# Mutating a nanobody against UPF0102 protein Cphy_2398

The starting design was a 119-residue nanobody (VHH) set against a helix and neighbouring loops of UPF0102 protein Cphy_2398 from Lachnoclostridium phytofermentans. All structures and effects described here were computed, not measured.

Target: MNKKVEGLTKETEAANYLSEQGYQILARNYRCRLGEIDIVARENGYLVFVEVKYRTNVEKGFPEEAITIQKQRRITNTAKYYLLVNRLPESTPCRFDVVVMLKEEIRLIKNAFDAYGS

Starting nanobody: DVQLVESGGGLVQAGGSLRLSCAASGFTLSSYNMYWGRQAPGKGREWVSGISSDASFLAYAKSVKGRFTISRDNAKNTLYLQMNNLKPEDTALYYCARESPYTDEFDYWGQGTQVTVSS

This is the structural model for those sequences.
Amino acid sequence: MNKKVEGLTKETEAANYLSEQGYQILARNYRCRLGEIDIVARENGYLVFVEVKYRTNVEKGFPEEAITIQKQRRITNTAKYYLLVNRLPESTPCRFDVVVMLKEEIRLIKNAFDAYGS
Amino acid sequence: DVQLVESGGGLVQAGGSLRLSCAASGFTLSSYNMYWGRQAPGKGREWVSGISSDASFLAYAKSVKGRFTISRDNAKNTLYLQMNNLKPEDTALYYCARESPYTDEFDYWGQGTQVTVSS
């Protein structure tokens, strides 16, 4: 049986980092018609929806950690769908985090944006 | 020819207020999601605020929420940032940016306007 050494994806690397930070990973690459969420986790009493950004360079003129409104909308809508299908109330404490990976460094930004439409 | 030109920066004492403007040309401002960012000397760039194309959603960085207000005037094709209760840590080059309607990226930004807050 030929077993290839599976390289770590940047998302897998982010999930491992989050676990080391005390996050309980619940889902990865969660998708529905409304959008996708890279990592769904639980931390400090919150249901946390995490976007993973990988950067090789810093673009001039705009912050590297910024998430576009279109992306925020899709993440929010997907998070609402996650709550619905898992029978969780809309009052569930939720948070949106960003993990920025620049070369070999990982930066965690907790509560990076509020739910779209809130 | 898309252009974004910021103005309204300057020197202000801590606790003071400024209103920044971002004049857009070459496109209709209200058709795009728009943002303010800033860069302090010797520090990384920081996003500040965003407004959706229909203005139904406003977003703020935690460090400015409650003090800054994003708005726009569609008739003047101009984006605004009202900055109140300014602090020395708000000292930065402030610039506006446009979100691409086709990608999850920012496609145009201005040169910026300097805000300096003295203690």

Numbering is sequential along each chain, not by an antibody scheme. The nanobody's Asn33, Tyr35, Ser52 and Phe57 surrounded target Ile69, while Glu99 in CDR3 hydrogen-bonded to target Ile69 and Gln70. Phe106 and several framework residues of the binder covered the target loop around Phe62. This design was the first template, the best design so far on which each variant was built.

## p.Phe57Tyr

Adding a hydroxyl to this CDR2 ring was predicted to be neutral. Tyr57 stayed against target Ile69 and Tyr116, left Gly117 and hydrogen-bonded to Arg73. The pose shifted and the binder's Asn33 and Tyr35 lost some packing, which may have offset the new bond. The template was unchanged.

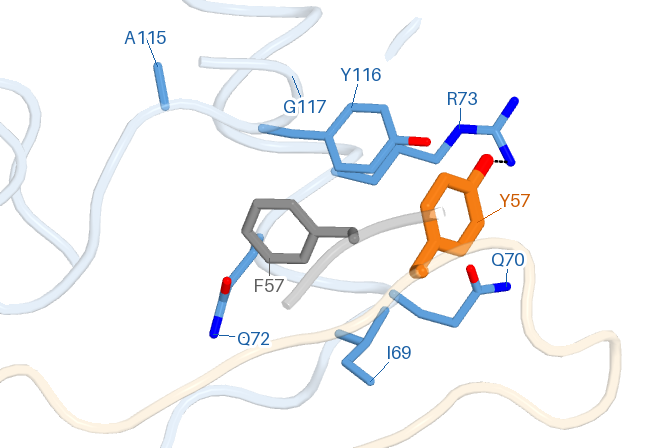
p.Phe57Tyr near target Ile69, Arg73 and Tyr116, with the old side chain gray, the new one orange and target residues blue. Here and below, any dashes link polar atoms that lie close in one sampled model; the text follows the consensus of the predictions, so the two can differ.

## p.Glu99Tyr

This CDR3 mutation was predicted to diminish binding sharply and was dropped. Glu99 had lain against target Thr68 and bonded to Gln70 and the Ile69 backbone. The variant could not be placed reliably, perhaps because a neutral ring cannot accept hydrogen bonds as a carboxylate does.

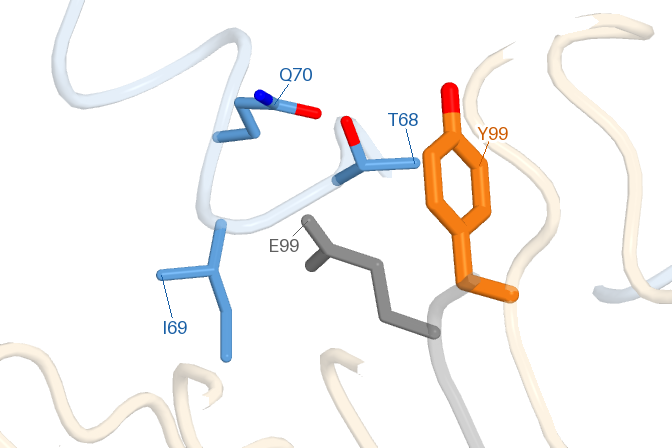
p.Glu99Tyr beside target Thr68, Ile69 and Gln70.

## p.Ser52Trp

Tryptophan at this CDR2 position was predicted to be strongly deleterious, so serine stayed. The small Ser52 had fitted against target Ile69. With no dependable model of the variant complex, crowding by the indole is only a likely explanation.

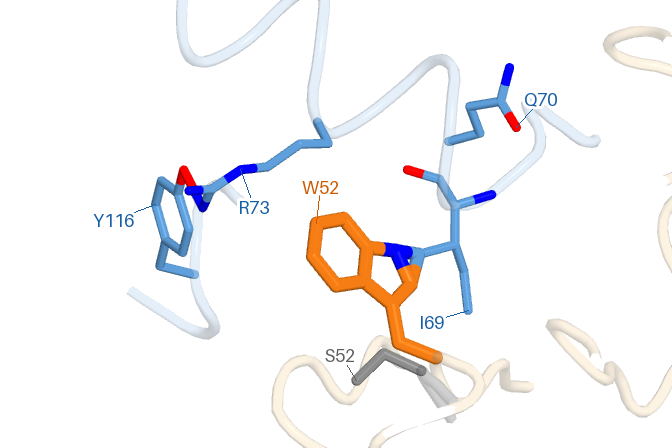
p.Ser52Trp with target Ile69, Arg73 and Tyr116.

## p.Thr103Tyr

The prediction for this CDR3 mutation was neutral, and it was not kept. Thr103 had bonded to target Gln70 through its backbone, whereas Tyr103 made no consistent contact. Elsewhere, binder Ser56 gained a hydrogen bond to target Tyr116 and some loop packing was lost, apparently an even trade.

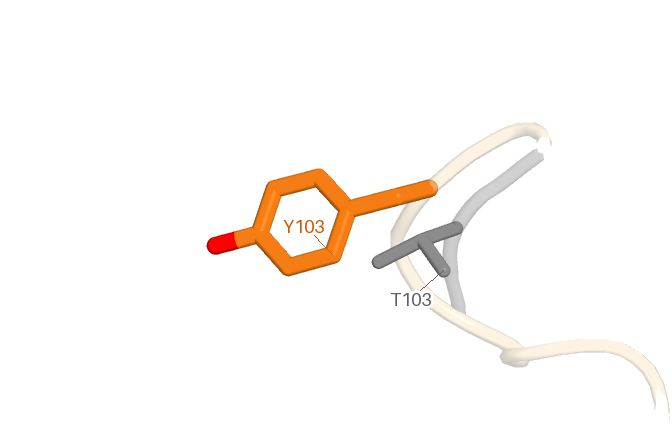
p.Thr103Tyr, with no target residue near enough to draw.

## p.Ser52Met

Methionine was predicted to diminish binding and was discarded. Where serine had touched target Ile69, this flexible side chain gave no trustworthy pose. Together with the tryptophan result, that suggested little spare room at position 52.

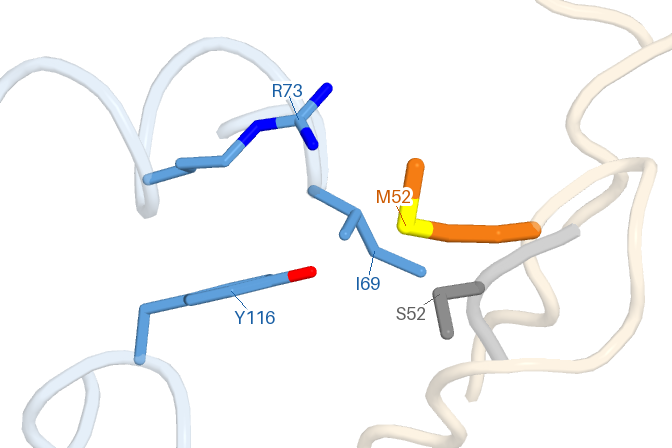
p.Ser52Met near target Ile69, Arg73 and Tyr116.

## p.Phe57Val

Trimming the ring to valine left predicted binding about the same. Val57 retained target Tyr116 but no longer reached Ile69 or Gly117. The binder's Arg45 and Asp104 gained hydrogen bonds, while its Lys65 lost a salt bridge to target Asp114. The ring seemed dispensable in this pose, but Phe57 remained in the template.

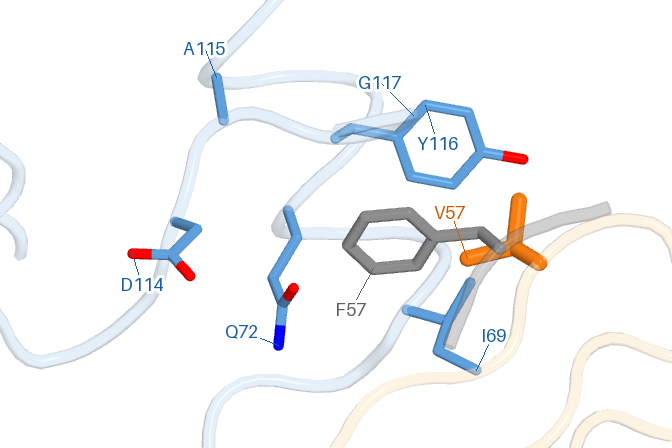
p.Phe57Val among target Ile69, Tyr116 and Gly117.

## p.Phe106Pro

Proline in CDR3 was predicted to boost binding greatly, and this variant became the template. Phe106 had touched target Phe62, Ala66 and Thr68; Pro106 kept only Phe62. The nanobody settled differently, with its Tyr35 giving up target Thr68 and Ile69 and its Trp47 reaching Gln72. In CDR2, Asp54 formed a salt bridge and Ser56 a hydrogen bond with target Arg73.

Proline is smaller and restricts the backbone. Since it touched less of the target itself, the benefit probably came from letting other residues engage the helix.

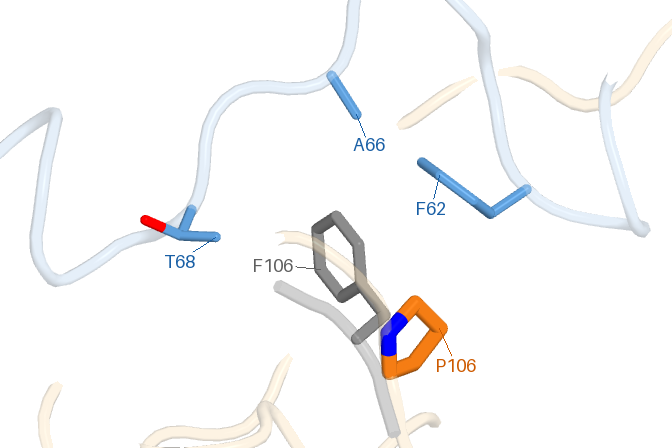
p.Phe106Pro beside target Phe62, Ala66 and Thr68.

## p.Leu58Ile

On the Pro106 template, this conservative CDR2 swap was predicted to be deleterious and was not adopted. Both residues made the same backbone hydrogen bond with target Tyr116. Binder Pro106 lost target Phe62, although binder Glu46 picked it up and Tyr35 gained target Glu65. These contacts did not clearly explain the decline.

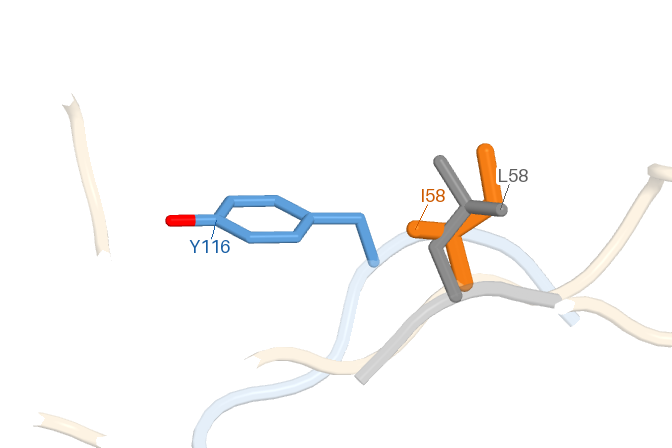
p.Leu58Ile next to target Tyr116.

## p.Leu58Lys

Lysine was predicted to diminish binding, leaving the template as it was. It preserved the backbone bond and added packing against target Tyr116. Among other rearrangements, however, binder Asp54 lost its salt bridge to target Arg73 and Trp47 left target Phe113, which may have outweighed the local gain.

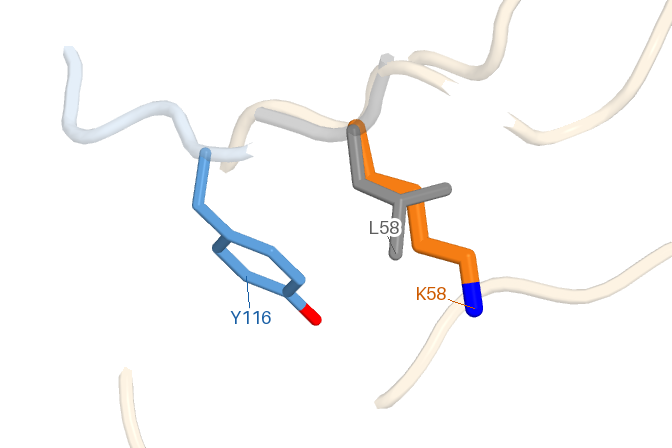
p.Leu58Lys alongside target Tyr116.

## p.Leu58Trp

This mutation was predicted to be beneficial and joined Pro106 in the template. Trp58 kept leucine's backbone bond and also lay against target Tyr116 and Gly117, with no contact changes elsewhere. The broad indole plausibly added buried surface without the disturbances seen with isoleucine and lysine.

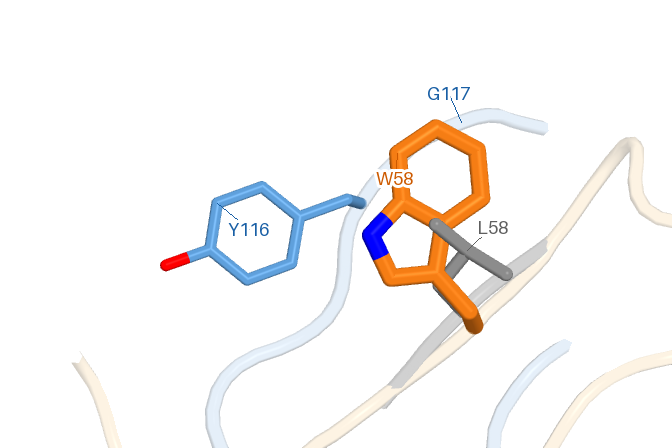
p.Leu58Trp with target Tyr116 and Gly117.

## p.Glu99Tyr on the Trp58, Pro106 template

Tyrosine was again predicted to be strongly deleterious, and glutamate was retained. In this template Glu99 rested on target Thr68 and Ile69 and bonded to the backbone of Ile69 and Gln70. Exposed amides at the start of a helix suit a carboxylate, and losing that match may explain why no reliable pose emerged.

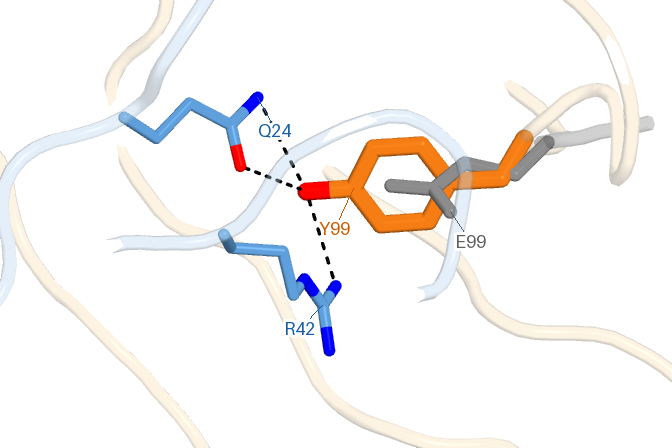
p.Glu99Tyr near target Gln24 and Arg42, with the old binder laid onto the new pose.

## p.Ser56Glu

A slight boost in binding was predicted for this CDR2 mutation, which was carried forward. Glu56 kept the backbone hydrogen bond with target Ser118 but lost serine's bond to Arg73. Longer-range attraction to that arginine is possible, but no new salt bridge appeared and the contacts left the gain unexplained.

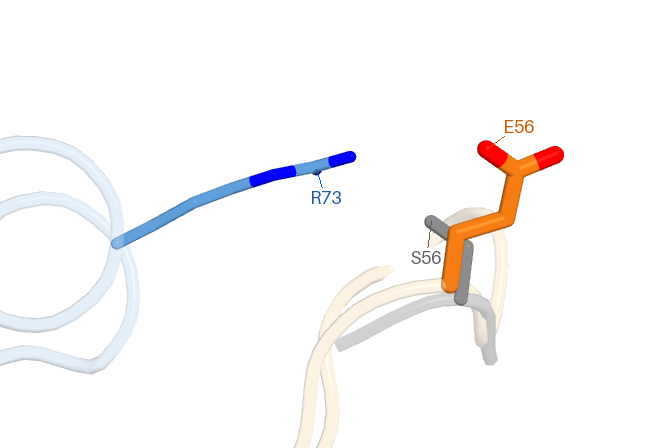
p.Ser56Glu near target Arg73.

## p.Phe57Gln

Glutamine was predicted to diminish binding severely and was rejected. By now Phe57 sat between the target helix (Ile69, Gln72, Arg73, Thr76) and target Ala115 and Ser118. The variant's placement was uncertain; a flexible polar amide probably could not fill that space as the ring had.

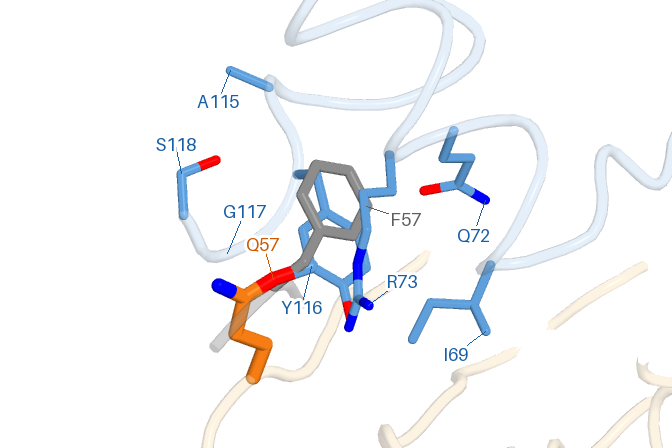
p.Phe57Gln among target Ile69, Gln72, Arg73 and Ala115.

## p.Asn33Thr

This small CDR1 change was predicted to be highly deleterious, so Asn33 stayed. Asparagine had touched target Ile69, and threonine yielded no credible complex. Its branched shape might fit poorly, but that contact alone hardly accounted for so large an effect.

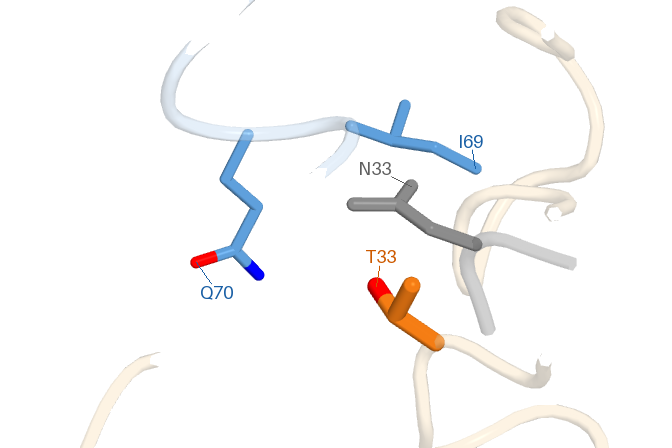
p.Asn33Thr beside target Ile69 and Gln70.

## p.Phe57Asn

Predicted binding was greatly diminished with asparagine, and the template stood. No firm pose replaced the one in which Phe57 bridged the target helix and C-terminal segment. As with glutamine, the loss of hydrophobic bulk was the likely cause.

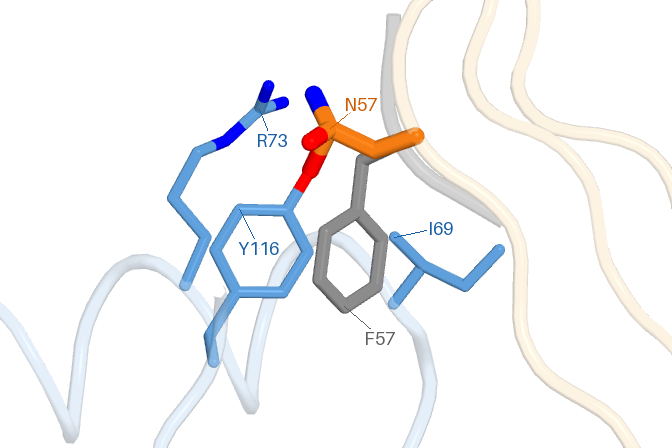
p.Phe57Asn near target Ile69, Arg73 and Tyr116, with the old binder laid onto the new pose.

## The final design: p.Ser56Glu + p.Leu58Trp + p.Phe106Pro

The best design was predicted to bind far better than the start, with a confidently modelled interface. Its largest step came from p.Phe106Pro.

Final nanobody: DVQLVESGGGLVQAGGSLRLSCAASGFTLSSYNMYWGRQAPGKGREWVSGISSDAEFWAYAKSVKGRFTISRDNAKNTLYLQMNNLKPEDTALYYCARESPYTDEPDYWGQGTQVTVSS

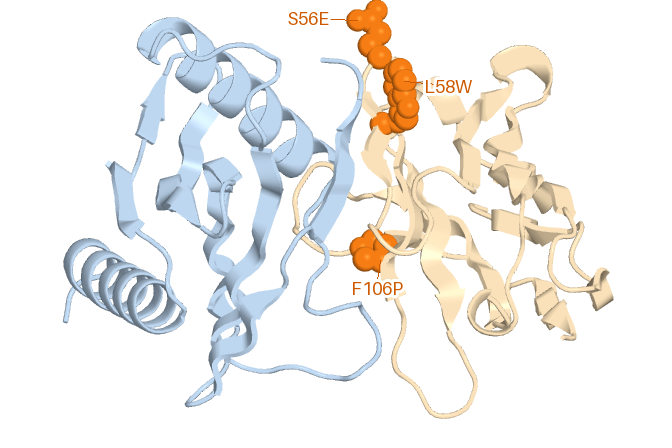
The final complex, with the target pale blue, the binder pale orange and the side chains of p.Ser56Glu + p.Leu58Trp + p.Phe106Pro as orange spheres.

## What this target wants from a binder

The predictions favored backbone pairing with the target's C-terminal segment: binder Glu56, Trp58 and Tyr60 bonded to target Ser118, Tyr116 and Asp114, respectively. Along that stretch they favored a large aromatic at 58, a hydrophobic ring at 57 against the helix and, slightly, glutamate at 56. Salt bridges from binder Asp54 to target Arg73 and binder Lys65 to target Asp114 flanked the pairing.

In CDR3, the preferred residues were a carboxylate at 99, facing the start of the target helix, and proline at 106, on target Phe62. The binder's Tyr35, Arg45 and Trp47 also covered that target loop, though none was mutated.

The predictions argued against bulk at binder position 52, threonine at 33, tyrosine at 99, isoleucine or lysine at 58, and polar amides at 57. Valine and tyrosine were tolerated at 57 but were tested only before Pro106 shifted the pose, so that tolerance may not carry over.